The binder covers a patch of loops and strands on a DUF4245 domain-containing protein from Actinomycetes. The patch includes a loop of glycine, tyrosine and proline, a group of hydrophobic strand residues, and several acidic side chains. The binder is an antibody Fv.

Target sequence: MKRTLGISIMATVALFASACGSGEEATQTETNTETTSTAERGGTSTITFALPDGVSEVADYSPTDGWTKSYTDNPENPTIVIRVSDDLGRTPDADSTVGVLRGEAMLNGAYGPDWSPGEVEKLEVDNADIGIEYSFSTKQEDADITGTWFLLSHDESEKVAGVEVIGTDVSPALVSQIRDSLEYTP

Starting design: VH: QVQLVQSGAEVKKPGSSVKVSCKASGGSSSSLVISWVRQAPGQGLEYLGEVTFSFGKTNYNKKFKGRVTITADKSTSTAYMELSSLRSEDTAVYYCARLEFDWLDKTYTIAYWGQGTMVTVSS VL: DVVMTQSPLSLPVTLGQPASISCRSSQSRPSRNIRKNLNWFQQRPGQSPRRLIYKLSNRASGVPDRFSGSGSGTDFTLKISRVEAEDVGVYYCMQYLQSLITFGQGTKLEIK

Structure prediction before any mutation:
Amino acid sequence: MKRTLGISIMATVALFASACGSGEEATQTETNTETTSTAERGGTSTITFALPDGVSEVADYSPTDGWTKSYTDNPENPTIVIRVSDDLGRTPDADSTVGVLRGEAMLNGAYGPDWSPGEVEKLEVDNADIGIEYSFSTKQEDADITGTWFLLSHDESEKVAGVEVIGTDVSPALVSQIRDSLEYTP
Amino acid sequence: QVQLVQSGAEVKKPGSSVKVSCKASGGSSSSLVISWVRQAPGQGLEYLGEVTFSFGKTNYNKKFKGRVTITADKSTSTAYMELSSLRSEDTAVYYCARLEFDWLDKTYTIAYWGQGTMVTVSS
Amino acid sequence: DVVMTQSPLSLPVTLGQPASISCRSSQSRPSRNIRKNLNWFQQRPGQSPRRLIYKLSNRASGVPDRFSGSGSGTDFTLKISRVEAEDVGVYYCMQYLQSLITFGQGTKLEIK
């Protein structure tokens, strides 16, 4: 049985606004305090998303390959890892950047020798001139690992912000939650 | 338990070829990657190349490109390394090694080594 | 191409004393990939290499805690806090970068 270390900031059960409204302010306040994670967002000042239940920021993450923040479900035995960047530092637009990331994965072994491309989809997010969702898979031992890049660029900024979701337990529902909650402020 | 068992020693003449096998047992075969490393007598370790079993993808040290061919047989979990146009300086112990990738840190290591195969090239 | 340079190449040590082996990568820009892809192997006389350290500082299973790895920038160190007779052999650093495995030249550890 795997344990996820939660911060006192609680589960996202009420992430999507409580249905019941205004009658129970004191109870809602205590619930809201315990569930600061219900409104909790991950990301940076440039790109944010709704933080999945049980996922928290990795302490002492060292920036790697342009990724500057990391989140996980369990720091001791991760099954979900989310990485974020304001600027991946490859090219000025998301179309070209996905090509470079794909080349790093396919030709340079950046995601293991068994990396395999998946689907590419247009991603529409306010303030983005180009948005790309790109899925992929890789392997470690008997574990299948799936991943998705969300890449957003704004022509005038000439920077590409990104979110990477990767792991052994990354469901289509988790990917959709992140996709649907993306906010971009270039 | 992961084991890598290699074929026996070979004595070859210059200009010929040698093919060394490496059978993997234990552990996962779905993400198996076998690297080949050689060691001339009294010398250090030198990388030759590798093959993935999932896709048959190869990568070679450019020093040996054109002379080395590495292949994988999924059904027997066996990798093969063939070195052609042999020279006396190819006399060495040839090791296979299991390359492992860590998806969390995106890093590589060699976790297991074969017992080595001595290849002697002499006239 | 990345070159891994070890020093010393020969290391005579008195039993029970510490030993230290250096490894330097020729890559001029330190990064997390260089440090995390740094490995150490031990090859005892007449044997295949075996893994000692991976990911810079993680001891492999069965490796005594007298072995430790560390590094900063492009400079890496393997330390043995108290050398024992079974530690005789050749020690190699290694990294995997840009789909290539590169080994240091090796350091031969001997008992005085």

All structures and binding effects here are inferred by computation, not observed. Binder residues carry H: (heavy chain) or L: (light chain), and target residues have no prefix. Numbering is sequential along each chain. Each variant is built on and compared with the baseline, the best design so far, which stays in place unless a variant beats it.

## Variant 1

H:S54Y + H:K106V. H:Ser54 in CDR-H2 hydrogen-bonds to Asp114. H:Lys106 in CDR-H3 forms a salt bridge with Glu164, lies against and hydrogen-bonds to Tyr111, and sits near the like-charged Arg83.

For this binder, the pair is predicted to hinder binding severely, and no reliable pose emerges. Valine cannot replace the salt bridge, and tyrosine may crowd Asp114. Either could be responsible.

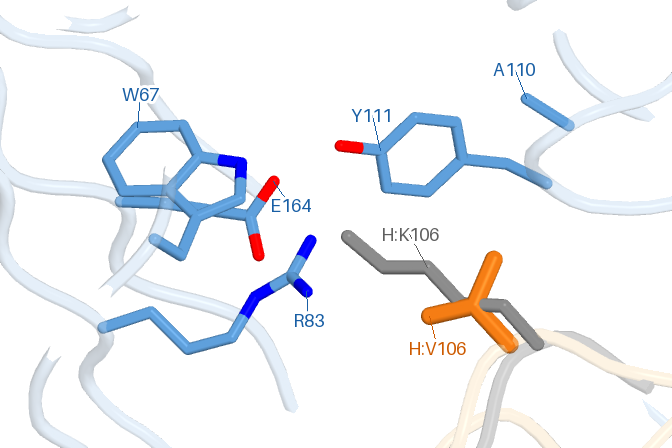
H:K106V near Arg83, Tyr111 and Glu164, with the old side chain gray, the new one orange and target residues blue. Only one of the repeated predictions is pictured each time, with dashes for its possible hydrogen bonds; the discussion ignores those that don't recur across predictions.

## Variant 2

H:K57Y + L:S99Y. H:Lys57 in CDR-H2 only grazes Met106 and Pro113, while L:Ser99 in CDR-L3 hydrogen-bonds to the Leu107 backbone.

The pair is flagged for a large predicted affinity loss, and the binder's placement becomes uncertain. One or both rings may be too bulky beside the target's short helix.

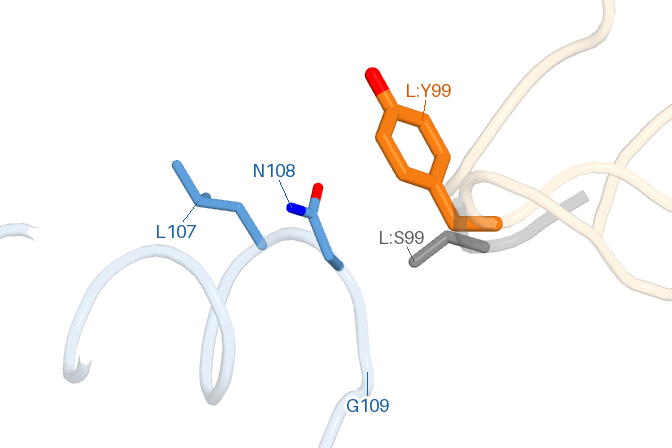
L:S99Y beside Leu107, Asn108 and Gly109.

## Variant 3

L:N33Y. L:Asn33 in CDR-L1 hydrogen-bonds to Asp65.

Against the baseline, this variant is computed to underperform by a wide margin. Its pose is too uncertain to read contacts from. A compact amide probably suits the acidic loop better than a large ring.

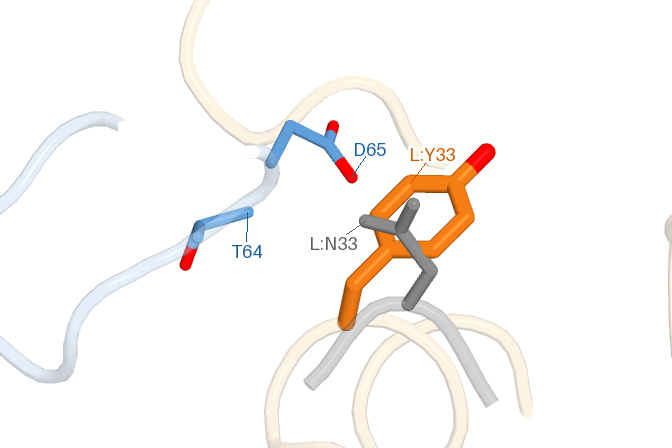
L:N33Y laid onto the earlier pose, near Thr64 and Asp65.

## Variant 4

H:K57I + H:W103L + H:L104E + H:K106R. In CDR-H3, H:Trp103 rests on Val81, Gln140, Ile145, Ile166 and Gly167, and H:Leu104 on Pro78. Their backbones hydrogen-bond to Gln140 and Arg83, respectively. H:Lys57 is peripheral, and H:Lys106 pairs with Glu164.

For this binder, the set is expected to hinder binding greatly. No dependable complex forms. Shrinking the tryptophan and placing a charge beside hydrophobic residues are plausible causes, though neither is isolated.

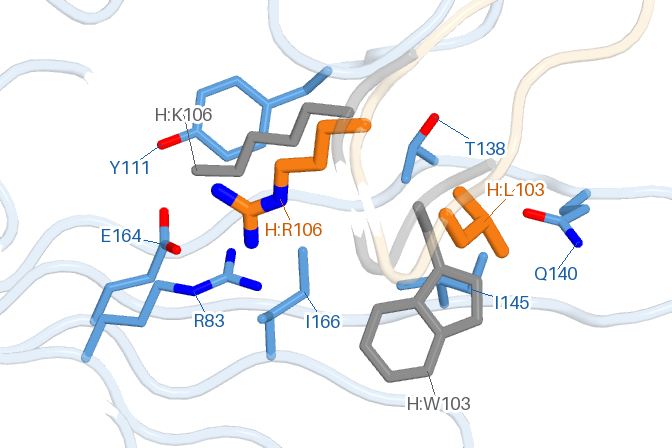
H:K106R and H:W103L laid onto the earlier pose, among Tyr111, Ile145, Glu164 and Ile166.

## Variant 5

H:S31Y + H:F101M. H:Ser31 in CDR-H1 touches Lys139 and Glu141 and hydrogen-bonds to the latter's backbone. H:Phe101 in CDR-H3 covers Tyr111, Gly112 and Pro113.

The flag here is a large predicted affinity loss. The binder adopts another pose, with H:Tyr31 on Pro113 and H:Met101 just brushing Gln140. Losing the flat ring may release the target loop, although the added bulk at H:31 could also displace the binder.

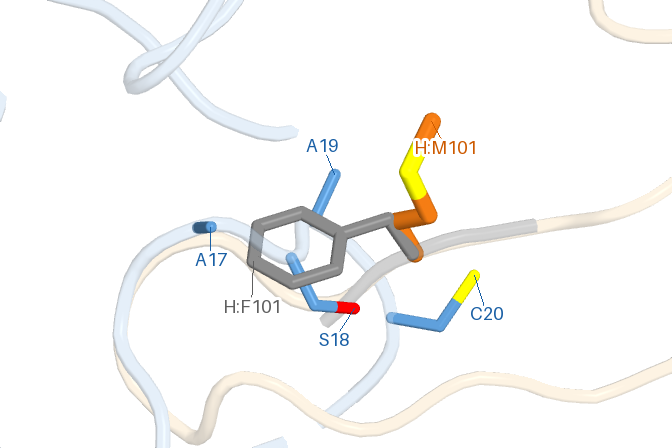
H:F101M with the old binder laid onto the new pose, showing Ala17, Ser18, Ala19 and Cys20.

## Variant 6

H:F101N + H:W103G. H:Phe101 lies along the loop from Tyr111 to Pro113, and H:Trp103 covers the strand residues around Ile145 and Ile166.

The variant's computed standing is far below the baseline, with no trustworthy pose. Removing both rings probably strips CDR-H3 of much of its nonpolar contact, and glycine may also loosen the loop.

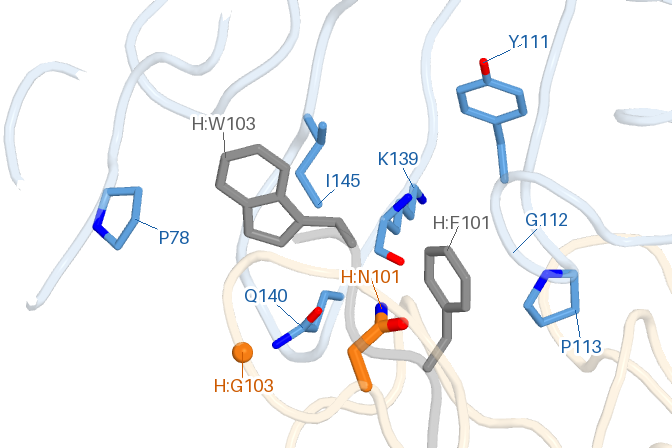
H:W103G and H:F101N laid onto the earlier pose, near Tyr111, Pro113, Gln140 and Ile145.

## Variant 7

H:F55Y. H:Phe55 in CDR-H2 leans on Asp114.

For this binder, the change is predicted to help binding, and it enters the baseline. H:Tyr55 keeps the same contact, while the salt bridge from H:Arg98 to Glu141 drops out. A hydroxyl may suit these polar surroundings, but the contacts do not explain the gain.

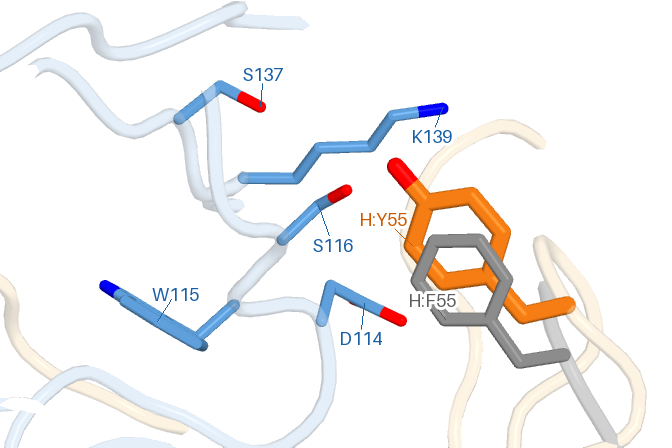
H:F55Y near Asp114, Ser116 and Lys139.

## Variant 8

H:F101Y. The change adds a hydroxyl to the ring that covers Tyr111, Gly112 and Pro113.

It is flagged for a predicted affinity loss. H:Tyr101 keeps the packing and gains a hydrogen bond to the Ala110 backbone, but H:Ser28 loses its bond to the Asp142 backbone. Accommodating the hydroxyl may shift the binder at a cost elsewhere.

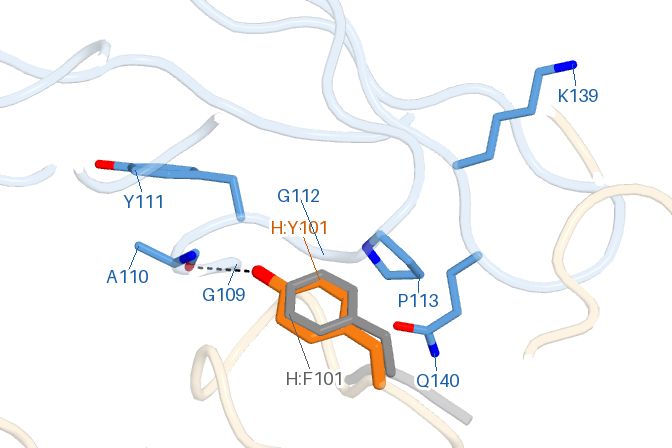
H:F101Y beside Ala110, Tyr111, Gly112 and Pro113.

## Variant 9

H:S30R + H:Y108T + L:Q98H + L:S99N. H:Ser30 hydrogen-bonds to Asp142 and the Glu141 backbone. H:Tyr108 in CDR-H3 bonds to the Gly109 and Gly112 backbones and rests on Gly109 and Pro113. L:Gln98 skims Asn108, and L:Ser99 bonds to the Leu107 backbone.

The set is computed to underperform the baseline. H:Arg30 gains a salt bridge to Asp144, L:Asn99 bonds to the Met106, Leu107 and Gly109 backbones, and L:His98 stays marginal. However, H:Thr108 hardly reaches the target, and H:Phe101 leaves Pro113. The looser hold on that loop may outweigh the new bonds.

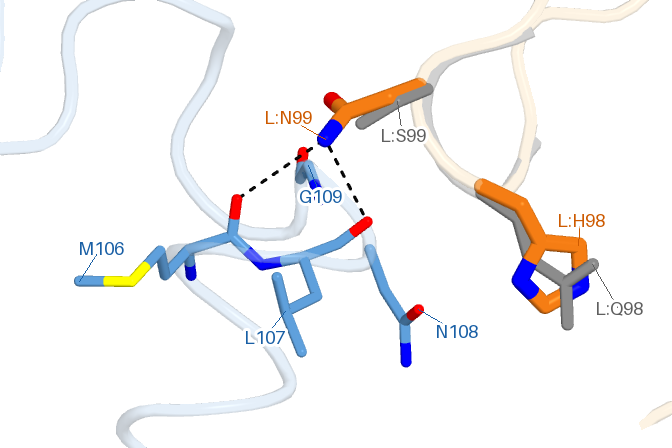
L:S99N and L:Q98H beside Met106, Leu107, Asn108 and Gly109.

## Variant 10

H:K106R. H:Lys106 engages Tyr111 and Glu164, close to Arg83.

For this binder, the change is predicted to be roughly binding-neutral, and it is not kept. Arginine reproduces the lysine's contacts, including the unfavorable proximity to Arg83, while H:Ser28 loses its bond to the Asp142 backbone. Either positive side chain seems to serve.

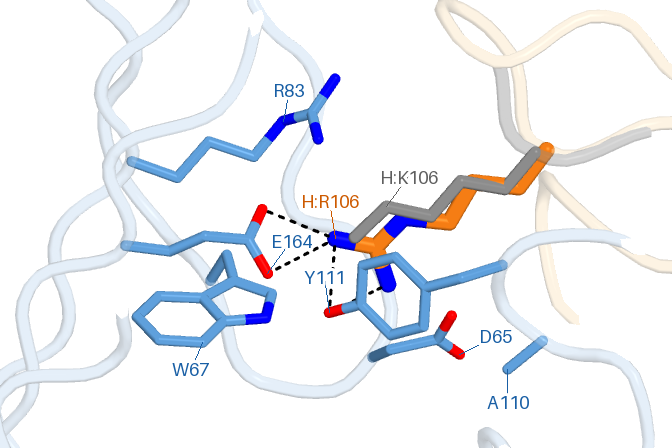
H:K106R among Asp65, Arg83, Tyr111 and Glu164.

## Variant 11

H:F101S. H:Phe101 spans Tyr111, Gly112 and Pro113.

The change draws a flag for a large predicted affinity loss. The pose shifts, leaving H:Ser101 in faint contact with Gln140. Since nothing else is changed, this is the clearest sign that the ring helps hold the binder in position.

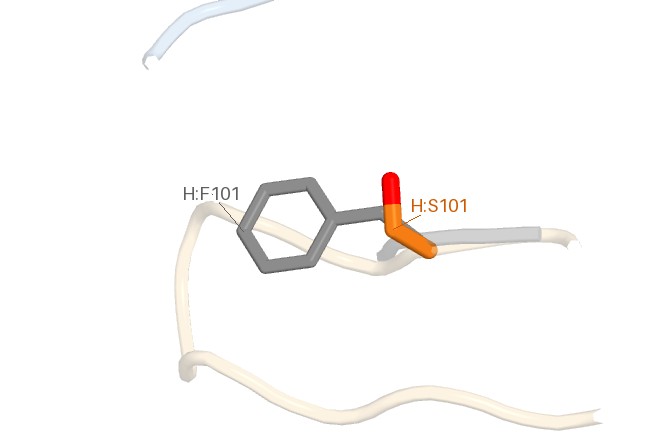
H:F101S with the old binder laid onto the new pose and no target residue near enough to draw.

## Variant 12

H:Y55F + H:Y108F. H:Tyr55 lies against Asp114. H:Tyr108 touches Gly109 and Pro113 and hydrogen-bonds to the Gly109 and Gly112 backbones.

In the prediction, the pair falls far short of the baseline and finds no reliable pose. H:Y55F merely restores the starting residue, so this is the starting design plus H:Y108F. That points to the H:Tyr108 hydroxyl as an anchor, probably through its bonds to the exposed glycine backbone.

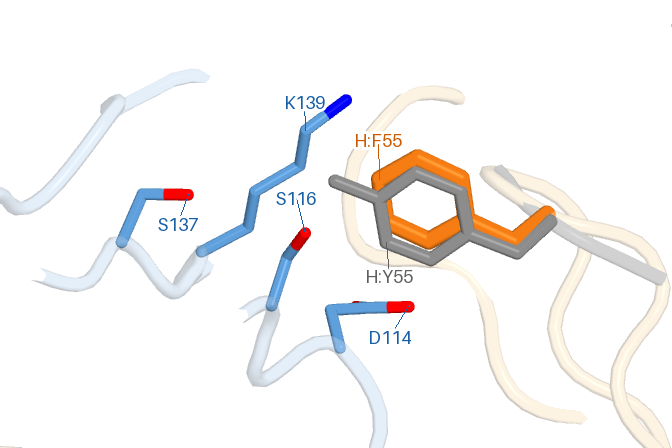
H:Y55F laid onto the earlier pose, near Asp114, Ser116 and Lys139.

## Variant 13

H:S31N + H:F101Y + H:W103I + H:K106D. H:Ser31 contacts Glu141, H:Phe101 covers the Tyr111 loop, H:Trp103 sits on the hydrophobic strands, and H:Lys106 pairs with Glu164.

For this binder, the set is expected to hinder binding. In the altered pose, H:Asn31 meets Pro113 and H:Ile103 meets Tyr111 and Gln140, while H:Tyr101 and H:Asp106 scarcely reach the target. Repulsion from Glu164 and loss of the broad indole may both contribute.

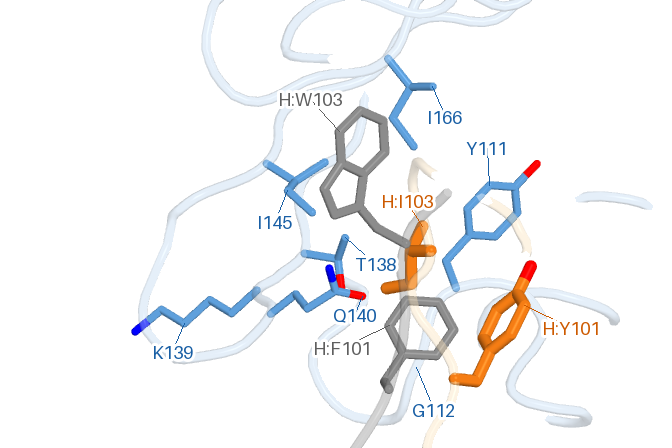
H:W103I and H:F101Y near Tyr111, Gln140, Ile145 and Ile166.

## Variant 14

H:F101Y + H:L104Y. H:Phe101 lies on the Tyr111 loop. H:Leu104 touches Pro78, and its backbone hydrogen-bonds to Arg83.

The pair is flagged for a predicted affinity gain, and both changes carry forward. H:Tyr104 keeps the leucine's contacts and adds Val81, H:Trp103 extends onto Pro78 and Thr79, and H:Tyr101 preserves the loop packing. Because H:F101Y alone fares worse in variant 8, the benefit appears to come from H:L104Y, perhaps through wider coverage of the hydrophobic patch.

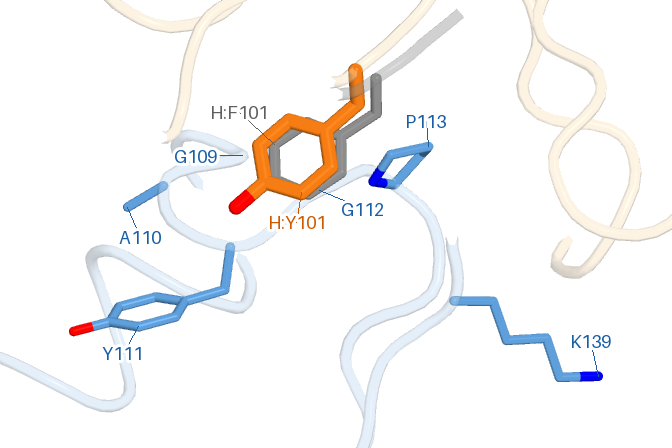
H:F101Y against Tyr111, Gly112 and Pro113.

## Variant 15

H:E100T + H:K106R. H:Glu100 in CDR-H3 sits near the like-charged Glu141, and H:Lys106 engages Tyr111 and Glu164.

The pair's computed standing about matches the baseline, so neither change is kept. H:Thr100 removes the acid pairing, H:Arg106 repeats the lysine's contacts, and H:Ser31 picks up Lys139. The repulsion may cost little to begin with, possibly because H:Arg98 offsets it.

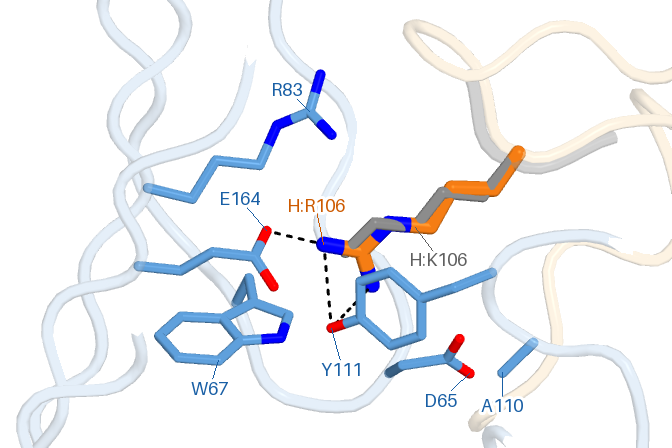
H:K106R near Arg83, Tyr111 and Glu164.

## Variant 16

H:V33L + H:K57V + H:K106R + L:S99R. H:Val33 in CDR-H1 touches Pro113. In this baseline, H:Lys57 hydrogen-bonds to the Met106 and Leu107 backbones, H:Lys106 engages Tyr111 and Glu164, and L:Ser99 touches Asn108 and bonds to its backbone.

For this binder, the set is predicted to help binding, and all four changes join the baseline. H:Leu33 stays on Pro113. H:Val57 makes no lasting contact, but L:Arg99 takes over the bonds to Met106 and Leu107. H:Arg106 keeps Tyr111, swaps Glu164 for Asp65 and clears Arg83. It and H:Tyr101 both bond to the Ala110 backbone, while H:Ser30 loses its bond to Glu141.

Better charge placement may explain the gain. No single change can be credited, however, and H:K106R brings no clear benefit in variants 10 and 15.

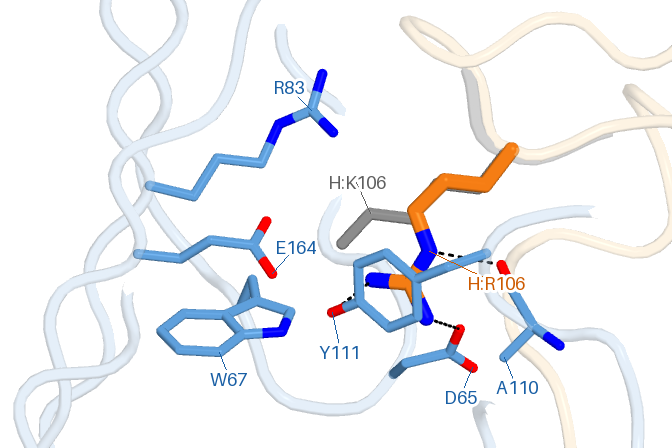
H:K106R among Asp65, Arg83, Ala110, Tyr111 and Glu164.

## Variant 17

H:S30G + H:Y101L + H:D102S + L:R32E. H:Tyr101 covers Tyr111 through Pro113 and bonds to the Ala110 backbone. H:Ser30, H:Asp102 and L:Arg32 only graze Asp142, Gln140 and Thr64, respectively.

The set is flagged for a large predicted affinity loss. H:Leu101 retains only Tyr111, and H:Arg106 loses Ala110 and again lies near Arg83. H:Gly30 gains a backbone bond to Asp142, while H:Ser102 and L:Glu32 remain marginal. Loss of the ring is the likeliest cause, in line with variant 11, though it is not isolated here.

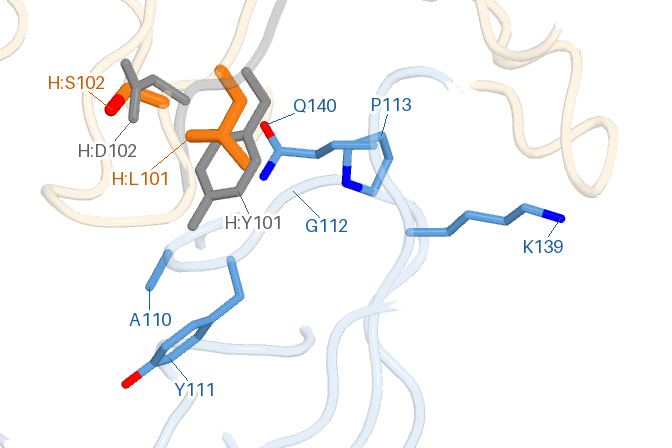
H:Y101L and H:D102S near Ala110, Tyr111, Pro113 and Gln140.

## What the target favors

The best design is variant 16, predicted to bind far better than the start. It carries H:V33L + H:F55Y + H:K57V + H:F101Y + H:L104Y + H:K106R + L:S99R, and its interface is modelled with confidence.

Final design: VH: QVQLVQSGAEVKKPGSSVKVSCKASGGSSSSLLISWVRQAPGQGLEYLGEVTFSYGVTNYNKKFKGRVTITADKSTSTAYMELSSLRSEDTAVYYCARLEYDWYDRTYTIAYWGQGTMVTVSS VL: DVVMTQSPLSLPVTLGQPASISCRSSQSRPSRNIRKNLNWFQQRPGQSPRRLIYKLSNRASGVPDRFSGSGSGTDFTLKISRVEAEDVGVYYCMQYLQRLITFGQGTKLEIK

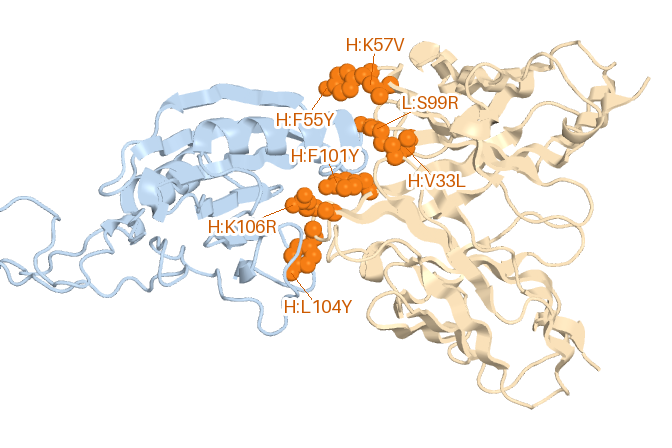
The final complex, with the target pale blue, the binder pale orange and side chains that differ from the start as orange spheres.

The predictions favor an aromatic CDR-H3 that covers two surfaces. On the loop from Gly109 to Pro113, they favor a ring at H:101 and tyrosine at H:108, whose hydroxyl can bond to the backbone. On the hydrophobic patch around Pro78, Val81, Ile145 and Ile166, they favor tyrosine at H:104 and tryptophan at H:103, although the tryptophan is only ever replaced alongside other changes.

Around this core, the preferred designs keep a positive charge at H:106 for Asp65 or Glu164, an aliphatic side chain at H:33 on Pro113, and serine at H:54 with tyrosine at H:55 beside Asp114. At L:99 they have a hydrogen-bond donor that reaches the helix backbone.

The predictions disfavor non-aromatic residues at H:101, loss of the H:108 hydroxyl and tyrosine at L:33. Combinations that shrink H:103, remove the positive charge at H:106 or put tyrosine at H:31, H:54 or L:99 also fare poorly. An extra hydrogen bond or a relieved repulsion does not by itself ensure a predicted gain, so each change is best judged together with its neighbors.